# Mutating a nanobody against a YCII-related domain-containing protein

The target is a YCII-related domain-containing protein from Hyphomicrobiales.

Target sequence: MKHYVCRLLGPRPTFPQDMTPQEAAIMQAHVAYCGELLRTGKALIFGPVADPAGVWGLGVLQLPDDADPQAIIVDDPVIKADAGFTYQVMPMLRAATKETC

Starting nanobody, numbered sequentially like the target: DVQLVESGGGLVQAGGSLGLSCAASGTISDVKEMGWYRQAPGKQREMVATSLTEDLLRYADSAKGRFTISRDNAKNTVYLQMNSLKPEDTAVYYCNYLQYRGSLAAPAYWGQGTQVTVSS

Computed backbone of the complex, before any changes:
């Protein structure tokens, strides 16, 4: 298993405060997609991070060694909508989970 | 739903001070961001200061060193102390409340705004 930190960035610095109805629908689909990743064990955690430089969405993926995390990213409704949302995807050098003890 | 009531705006001379407050009521979330935005005539609404947690605060560059955001979670109230006010601070100031549900999915609630006018 390999692990990846995914950092979701909004389309502008004023997001989500000025979220449009169209963007709200995109985010609703994104939350559902994240929920499915959690249910199937492909993701370990999702949540907004209180960063002094601005809030961003954390996701931690857990995938087989031969899996490409980009396949998960391109299928996310938030990316498929082409609405200015971006992901930074960084492999973790090591992950300690509750099952490693 | 969340309702926001702002108070404390008004007319002040350059170099003066004002304190704003905003009380939130209704269905209040434990996971929330509260803050202040402003909009001058002919300009876009911009962030002034936000409280991500009681201890983790963000300021616009224009506000740093002059404005102080604070909040009282027991009262669901956010405050903005504005010092050394300048005519360019003249704007309608809006209270904002974000209810984080997941990732960046955070419904936003806005107050009706309070006018701040800084005369030279």
């Amino acid at each position: 298993m390999k692990h990846y930190v995914c950092r979701l960035l909004g389309p502008r610095p004023t997001f989500p405060q000025d979220m449009t109805p169209q963007e709200a629908a995109i985010m609703q689909a994104h939350v559902a997609y994240c929920g499915e990743l959690l249910r199937t064990g492909k993701a370990l955690i999702f949540g907004p991070v209180a960063d002094p430089a601005g809030v961003w969405g954390l996701g931690v993926l857990q995938l087989p060694d031969d899996a490409d995390p980009q396949a998960i990213i391109v299928d996310d409704p938030v990316i498929k909508a082409d609405a200015g949302f971006t992901y930074q995807v960084m492999p973790m050098l090591r992950a300690a989970t509750k099952e490693t003890c | 739903d969340v309702q926001l009531v702002e108070s404390g705006g008004g007319l002040v001379q350059a170099g003066g001070s004002l304190g704003l407050s905003c009380a939130a009521s209704g269905t209040i979330s434990d996971v929330k961001e509260m803050g202040w935005y402003r909009q001058a005539p002919g300009k876009q609404r911009e962030m002034v200061a936000t409280s991500l947690t009681e201890d983790l605060l963000r300021y616009a560059d224009s506000a740093k060193g002059r404005f102080t955001i604070s909040r009282d979670n027991a009262k669901n109230t956010v405050y903005l102390q504005m010092n050394s006010l300048k005519p360019e601070d003249t704007a309608v100031y809006y209270c904002n409340y974000l209810q984080y549900r997941g990732s960046l999915a955070a419904p936003a609630y806005w107050g009706q705004g309070t006018q701040v006018t800084v005369s030279s």

All structures here are computed, as is every verdict on how a mutation affects binding.

## Trial 1: Leu56 to Gly and Gly102 to Arg

Mutating Leu56 to Gly in CDR2 and Gly102 to Arg in CDR3 is predicted to be harmful. Leu56 rests on the target's Ala50 and Pro52, while Gly102 only grazes its Val31. The variant has no reliable pose, so either lost packing or added charge and bulk could be responsible. The starting design stays.

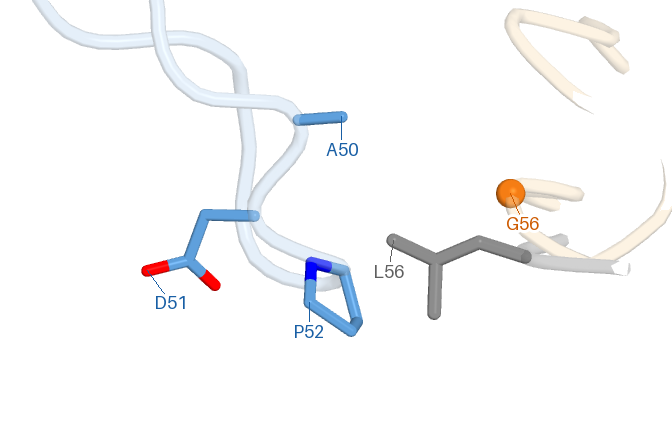
Leu56 to Gly near Ala50, Asp51 and Pro52, with the old side chain gray, the new orange and target residues blue. In every panel, a dashed line is a polar contact in that particular model; the description keeps to bonds found in a majority of the models.

## Trial 2: Tyr100 to Trp and Pro107 to Ser

Two CDR3 mutations, Tyr100 to Trp and Pro107 to Ser, are together predicted to be helpful. Tryptophan keeps tyrosine's contacts with the target's Pro48 and Val55 and also reaches Pro16. Prolines stack well against aromatic rings, so the broader ring is a plausible explanation. Neither residue at 107 touches the target steadily, though serine could alter the loop. This becomes the best design so far.

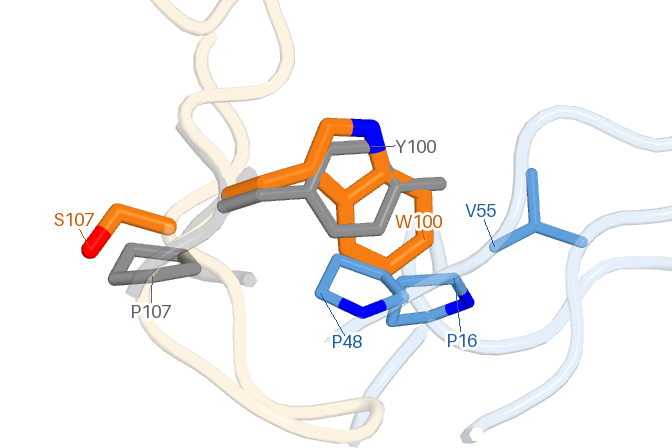
Tyr100 to Trp and Pro107 to Ser, with the target's Pro16, Pro48 and Val55.

## Trial 3: Leu98 to Phe

Leu98 to Phe, in CDR3, is predicted to be very harmful. Leucine lies against the target's Pro16 and Gln17; with phenylalanine, no dependable pose emerges. Both are hydrophobic, which suggests the rigid ring is too large here. Leu98 stays.

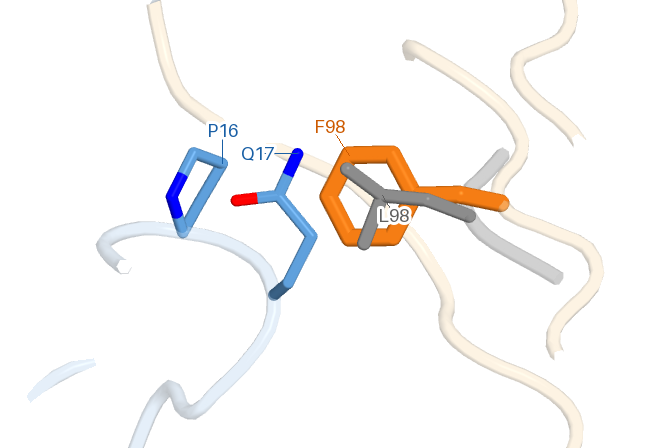
Leu98 to Phe beside the target's Pro16 and Gln17.

## Trial 4: Leu98 to Thr and Ala105 to Gly

In CDR3, the pairing of Leu98 to Thr with Ala105 to Gly is predicted to be harmless. Threonine trades packing on the target's Pro16 and Gln17 for a hydrogen bond to Gln17. Alanine's contact with the target's Met27 fades, as glycine only brushes Met27 and Val31. The new bond may offset these losses, but with no gain, neither mutation is kept.

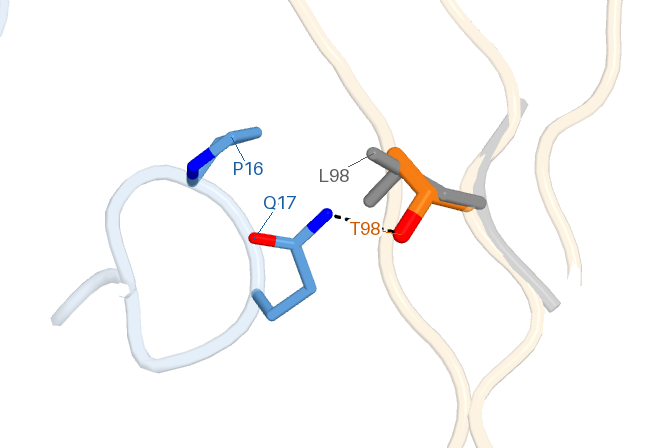
Leu98 to Thr beside the target's Pro16 and Gln17.

## Trial 5: Glu33 to Ile

Changing Glu33 to Ile in CDR1 is predicted to be helpful. Glutamate hydrogen-bonds to the target's Gln17, whereas isoleucine packs against it, and the pose shifts. In the nanobody's framework, Tyr37 moves its hydrogen bond and packing from Gln17 to the target's Asp18, and Met47 meets the target's Thr14. The nanobody's Leu56 leaves Pro52. The benefit may come from this repositioning, or from no longer holding a charge in the interface. Ile33 joins the best design so far.

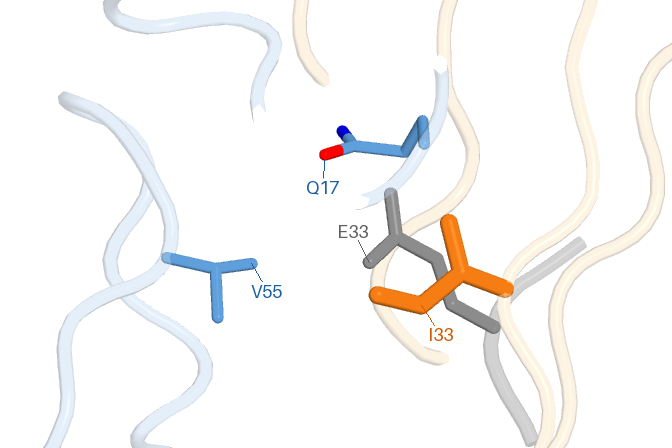
Glu33 to Ile with the target's Gln17 and Val55.

## Trial 6: Leu56 to Tyr

The prediction for Leu56 to Tyr, in CDR2, is that it is strongly harmful. Leucine sits on the target's Ala50, but tyrosine sits on Pro52. Although the nanobody's Leu52 takes up Ala50, its Tyr37 loses the hydrogen bond to Asp18. The ring may nudge the whole nanobody out of position, and it is dropped.

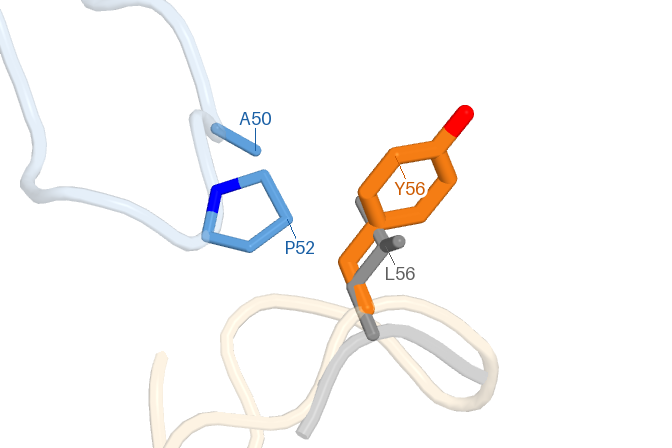
Leu56 to Tyr with the target's Ala50 and Pro52.

## Trial 7: Leu52 to Ile, Leu98 to Val and Leu104 to Gly

Leu52 to Ile in CDR2, with Leu98 to Val and Leu104 to Gly in CDR3, is predicted to be harmless overall. Ile52 settles on the target's Ala50, which leucine only skims, and Val98 preserves contact with Pro16 and Gln17. Gly104 gives up leucine's packing on the target's Val31 and Phe46. Elsewhere, the nanobody's Tyr37, Leu56 and Ala105 pick up Gln17, Pro52 and Gln28, respectively. Gains and losses may cancel, and the best design so far is unchanged.

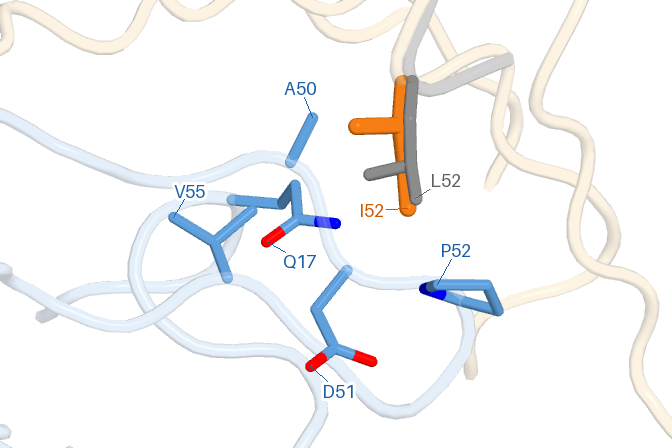
Leu52 to Ile with the target's Gln17, Ala50, Asp51, Pro52 and Val55.

## Trial 8: Leu52 to Phe, Arg58 to Tyr and Ser103 to Gly

Combining Leu52 to Phe and Arg58 to Tyr in CDR2 with Ser103 to Gly in CDR3 is predicted to be very harmful. Phe52 turns glancing contacts with the target's Ala50, Pro52 and Val55 into packing. However, Tyr58 loses arginine's hydrogen bonds to the target backbone at Pro13 and Pro52, and the nanobody's Tyr37 leaves Asp18. Gly103 forfeits only a faint touch on Val31. The extra packing apparently cannot repay the lost polar contacts, and the set is discarded.

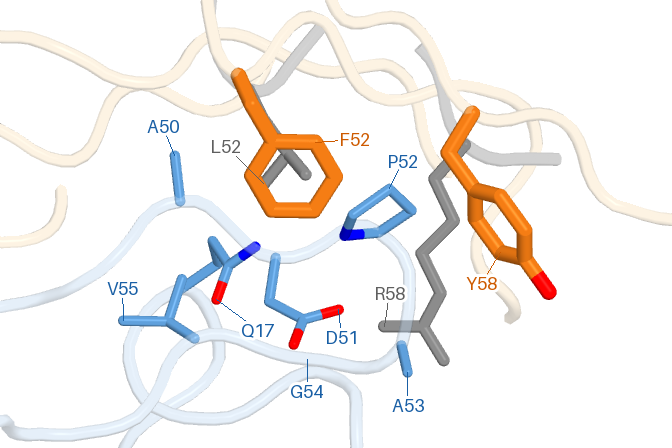
Leu52 to Phe and Arg58 to Tyr with the target's Gln17 and its loop from Ala50 to Val55.

## Trial 9: Ala105 to Leu and Ala106 to Asn

Ala105 to Leu and Ala106 to Asn, neighbors in CDR3, are predicted to be markedly harmful together. Leu105 adds the target's Gln28 to alanine's contact with Val31. Position 106, previously just grazing the target's Met19, now holds a polar amide near nonpolar Pro16 and Met19, with no hydrogen bond to them. That mismatch may matter, as may the loss of the nanobody's Tyr37 bond to Asp18. Both alanines stay.

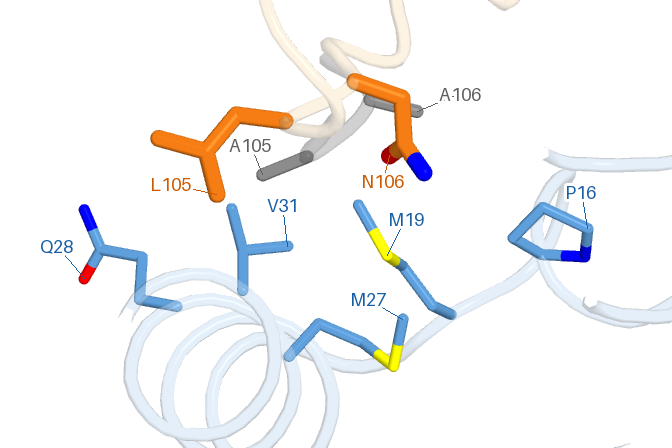
Ala105 to Leu and Ala106 to Asn with the target's Pro16, Met19, Met27, Gln28 and Val31.

## Trial 10: Thr50 to Ile, Ser103 to Thr and Ala108 to Pro

Thr50 to Ile in CDR2, plus Ser103 to Thr and Ala108 to Pro in CDR3, is predicted to be highly harmful. Ile50 and Pro108 firm up light contacts with the target's Gln17 and Met19, respectively, while Thr103 loses serine's marginal contact with Val31. These local changes do not explain the result, though the nanobody's Tyr37 again loses its bond to Asp18. None is kept.

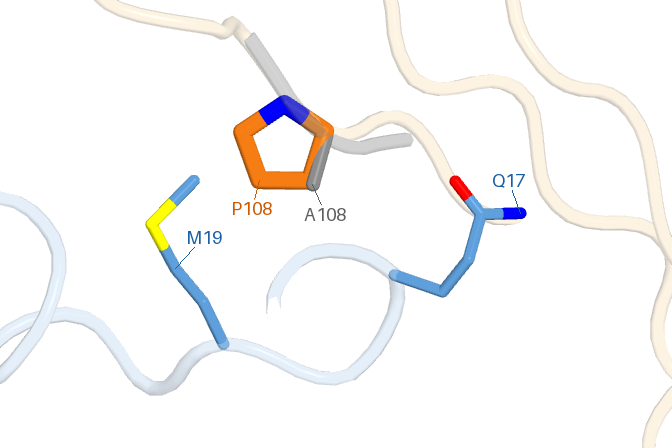
Ala108 to Pro with the target's Gln17 and Met19.

## Trial 11: Ile33 to Val

Shortening Ile33 to Val in CDR1 is predicted to be very harmful. One carbon shorter, valine no longer holds contact with the target's Gln17, and the pose shifts. The nanobody's Tyr37 slips from Asp18 back to Gln17, and its Asn96 loses a hydrogen bond to the Gln17 backbone, although Ser103 gains one to the target's His30. Reach evidently matters here as well as hydrophobicity, so Ile33 remains.

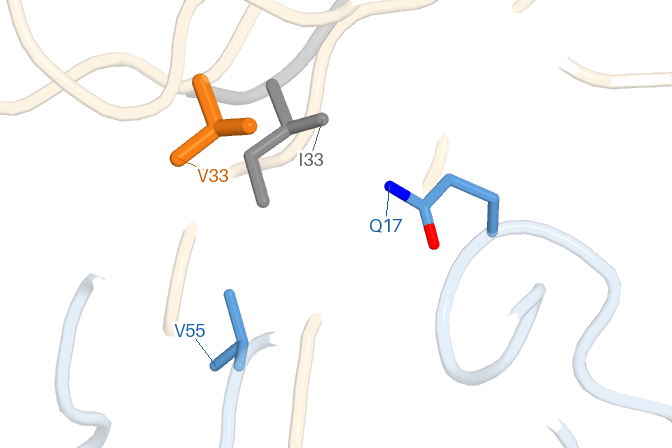
Ile33 to Val with the target's Gln17 and Val55.

## Trial 12: Arg58 to Tyr, Leu98 to Asn and Leu104 to Glu

Arg58 to Tyr in CDR2, with Leu98 to Asn and Leu104 to Glu in CDR3, is predicted to be severely harmful. The set removes arginine's hydrogen bonds to the target backbone, replaces the leucine against Pro16 and Gln17, and puts a charge where leucine meets the target's nonpolar Val31 and Phe46. No credible pose remains to show which matters most, and all are rejected.

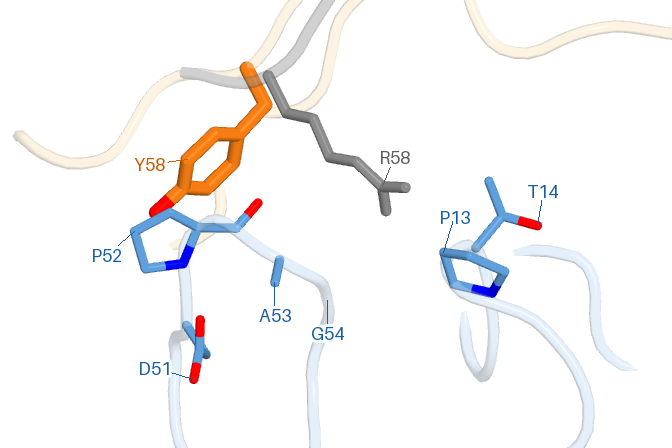
Arg58 to Tyr with the target's Pro13, Thr14, Asp51, Pro52, Ala53 and Gly54.

## Trial 13: Leu98 to Val and Ala108 to Ile

Together, Leu98 to Val and Ala108 to Ile in CDR3 are predicted to be helpful. Valine releases the target's Pro16 but keeps Gln17, and isoleucine packs against Gln17 and Met19, which alanine scarcely reaches. The nanobody's Tyr37 and Thr50 also close in on Gln17, Thr50 with a hydrogen bond. Shrinking one side chain while enlarging another may enclose the glutamine more snugly. The pair enters the best design so far.

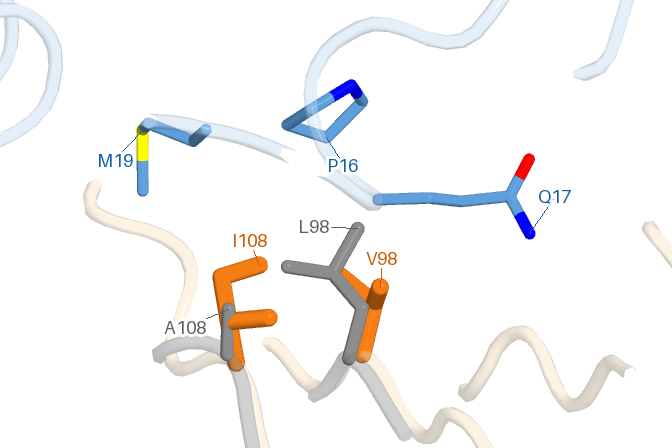
Leu98 to Val and Ala108 to Ile with the target's Pro16, Gln17 and Met19.

## Trial 14: Leu52 to Asn and Trp100 to Asp

Mutating Leu52 to Asn in CDR2 and Trp100 to Asp in CDR3 is predicted to be very harmful. Leu52 only skims the target's loop around Pro52, but Trp100 lies against its Pro16 and Pro48. The variant finds no convincing pose. Replacing a broad ring with a small charged group beside those prolines is the likelier cause, though it is not tested alone. Neither mutation is retained.

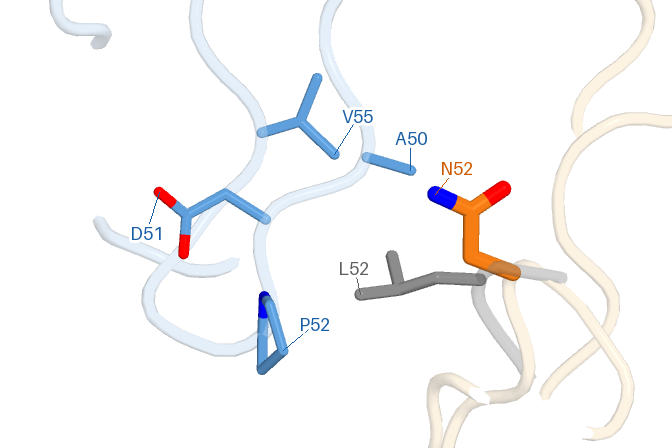
Leu52 to Asn, laid onto the earlier design's pose, with the target's Ala50, Asp51, Pro52 and Val55.

## Trial 15: Gly35 to Asp

Gly35 to Asp, in CDR1, is predicted to be strongly harmful. Glycine sits just within reach of the target's Gln17, and aspartate leaves the pose unresolved. There is probably no room for a charged side chain among the residues surrounding that glutamine. Gly35 stays.

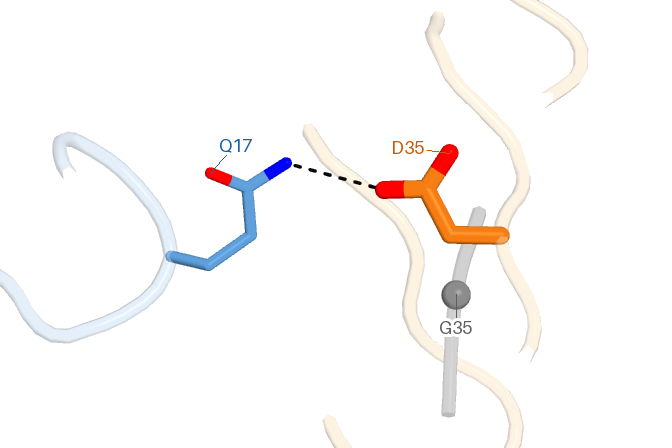
Gly35 to Asp beside the target's Gln17.

## Trial 16: Lys32 to Tyr, Leu56 to Ile and Ala106 to Pro

Lys32 to Tyr in CDR1, Leu56 to Ile in CDR2 and Ala106 to Pro in CDR3 are jointly predicted to be helpful. Position 32 has no lasting target contact either way. Ile56 keeps the target's Ala50 and adds Pro52, while Pro106 extends alanine's contact with Pro16 to Met19 and Met27. The nanobody's Arg58 gives up its bond to Pro13 and lies along Pro52, Ala53 and Gly54. Closer nonpolar packing, perhaps with a stiffer CDR3, could explain the gain. All three are carried forward.

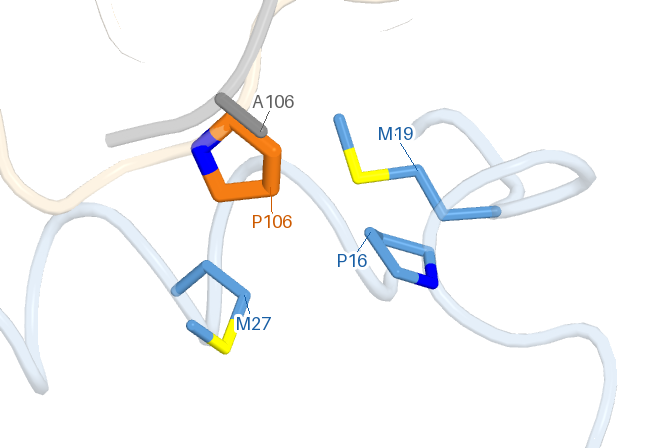
Ala106 to Pro with the target's Pro16, Met19 and Met27.

## Trial 17: Thr50 to Leu and Ile56 to Phe

In CDR2, Thr50 to Leu with Ile56 to Phe is predicted to be very harmful. Leucine cannot make threonine's hydrogen bond to the target's Gln17 and hardly contacts it. Phe56, like tyrosine earlier, holds Pro52 but loses Ala50. The nanobody's Leu52 and Trp100 gain packing on Pro52 and Val55, but its Tyr37 parts from Asp18. Either mutation could be at fault, and both are dropped.

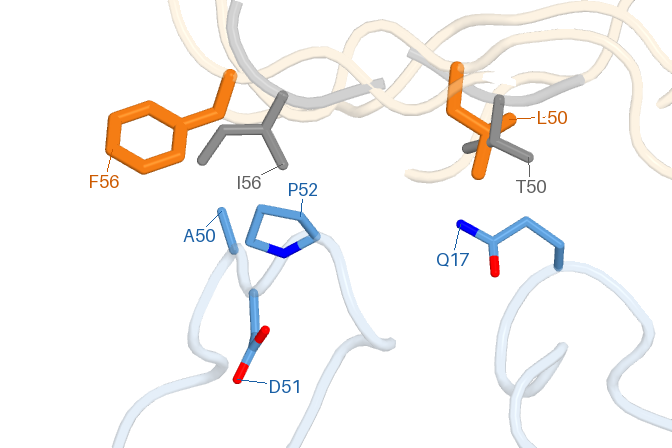
Ile56 to Phe and Thr50 to Leu with the target's Gln17, Ala50, Asp51 and Pro52.

## The resulting design

The best design overall comes from trial 16. It carries Tyr32, Ile33, Ile56, Val98, Trp100, Pro106, Ser107 and Ile108, has a confidently modelled interface, and is predicted to bind far better than the starting nanobody.

Final sequence: DVQLVESGGGLVQAGGSLGLSCAASGTISDVYIMGWYRQAPGKQREMVATSLTEDILRYADSAKGRFTISRDNAKNTVYLQMNSLKPEDTAVYYCNYVQWRGSLAPSIYWGQGTQVTVSS

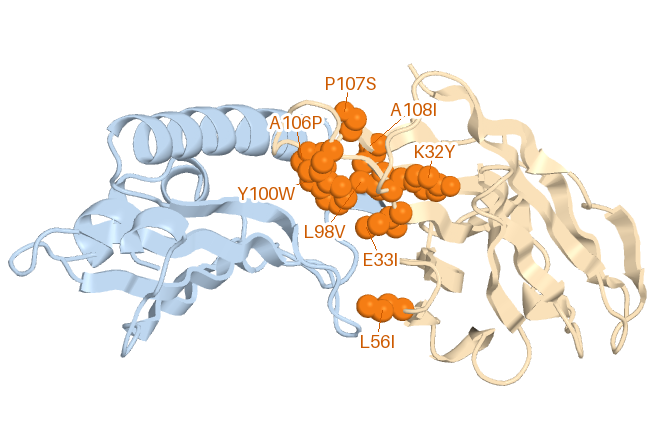
The final complex, with the target pale blue, the nanobody pale orange and side chains that differ from the start as orange spheres.

## What this target wants from a binder

The predictions favor a close enclosure around the target's Gln17. The nanobody's Ile33, Val98 and Ile108 supply branched aliphatic walls, Thr50 and Asn96 supply hydrogen bonds, and Gly35 appears to leave room. Beside them, Tyr37 bonds to the target's Asp18, a link missing from many of the poorest variants.

Around this center, the predictions favor nonpolar contact: the nanobody's Trp100 against the target's Pro16 and Pro48, Pro106 against Pro16, Met19 and Met27, and an aliphatic residue at 56 against Ala50 and Pro52. Arg58 offers a hydrogen bond to that loop's backbone. Several of these preferences rest on combined mutations and are less certain individually.

The clearest things to avoid are aromatic rings at nanobody positions 56 and 98, valine at 33 and aspartate at 35; acidic residues at 100 and 104 are also suspect. Added packing is not enough in these predictions when it costs the hydrogen bonds around the target's Gln17 and Asp18.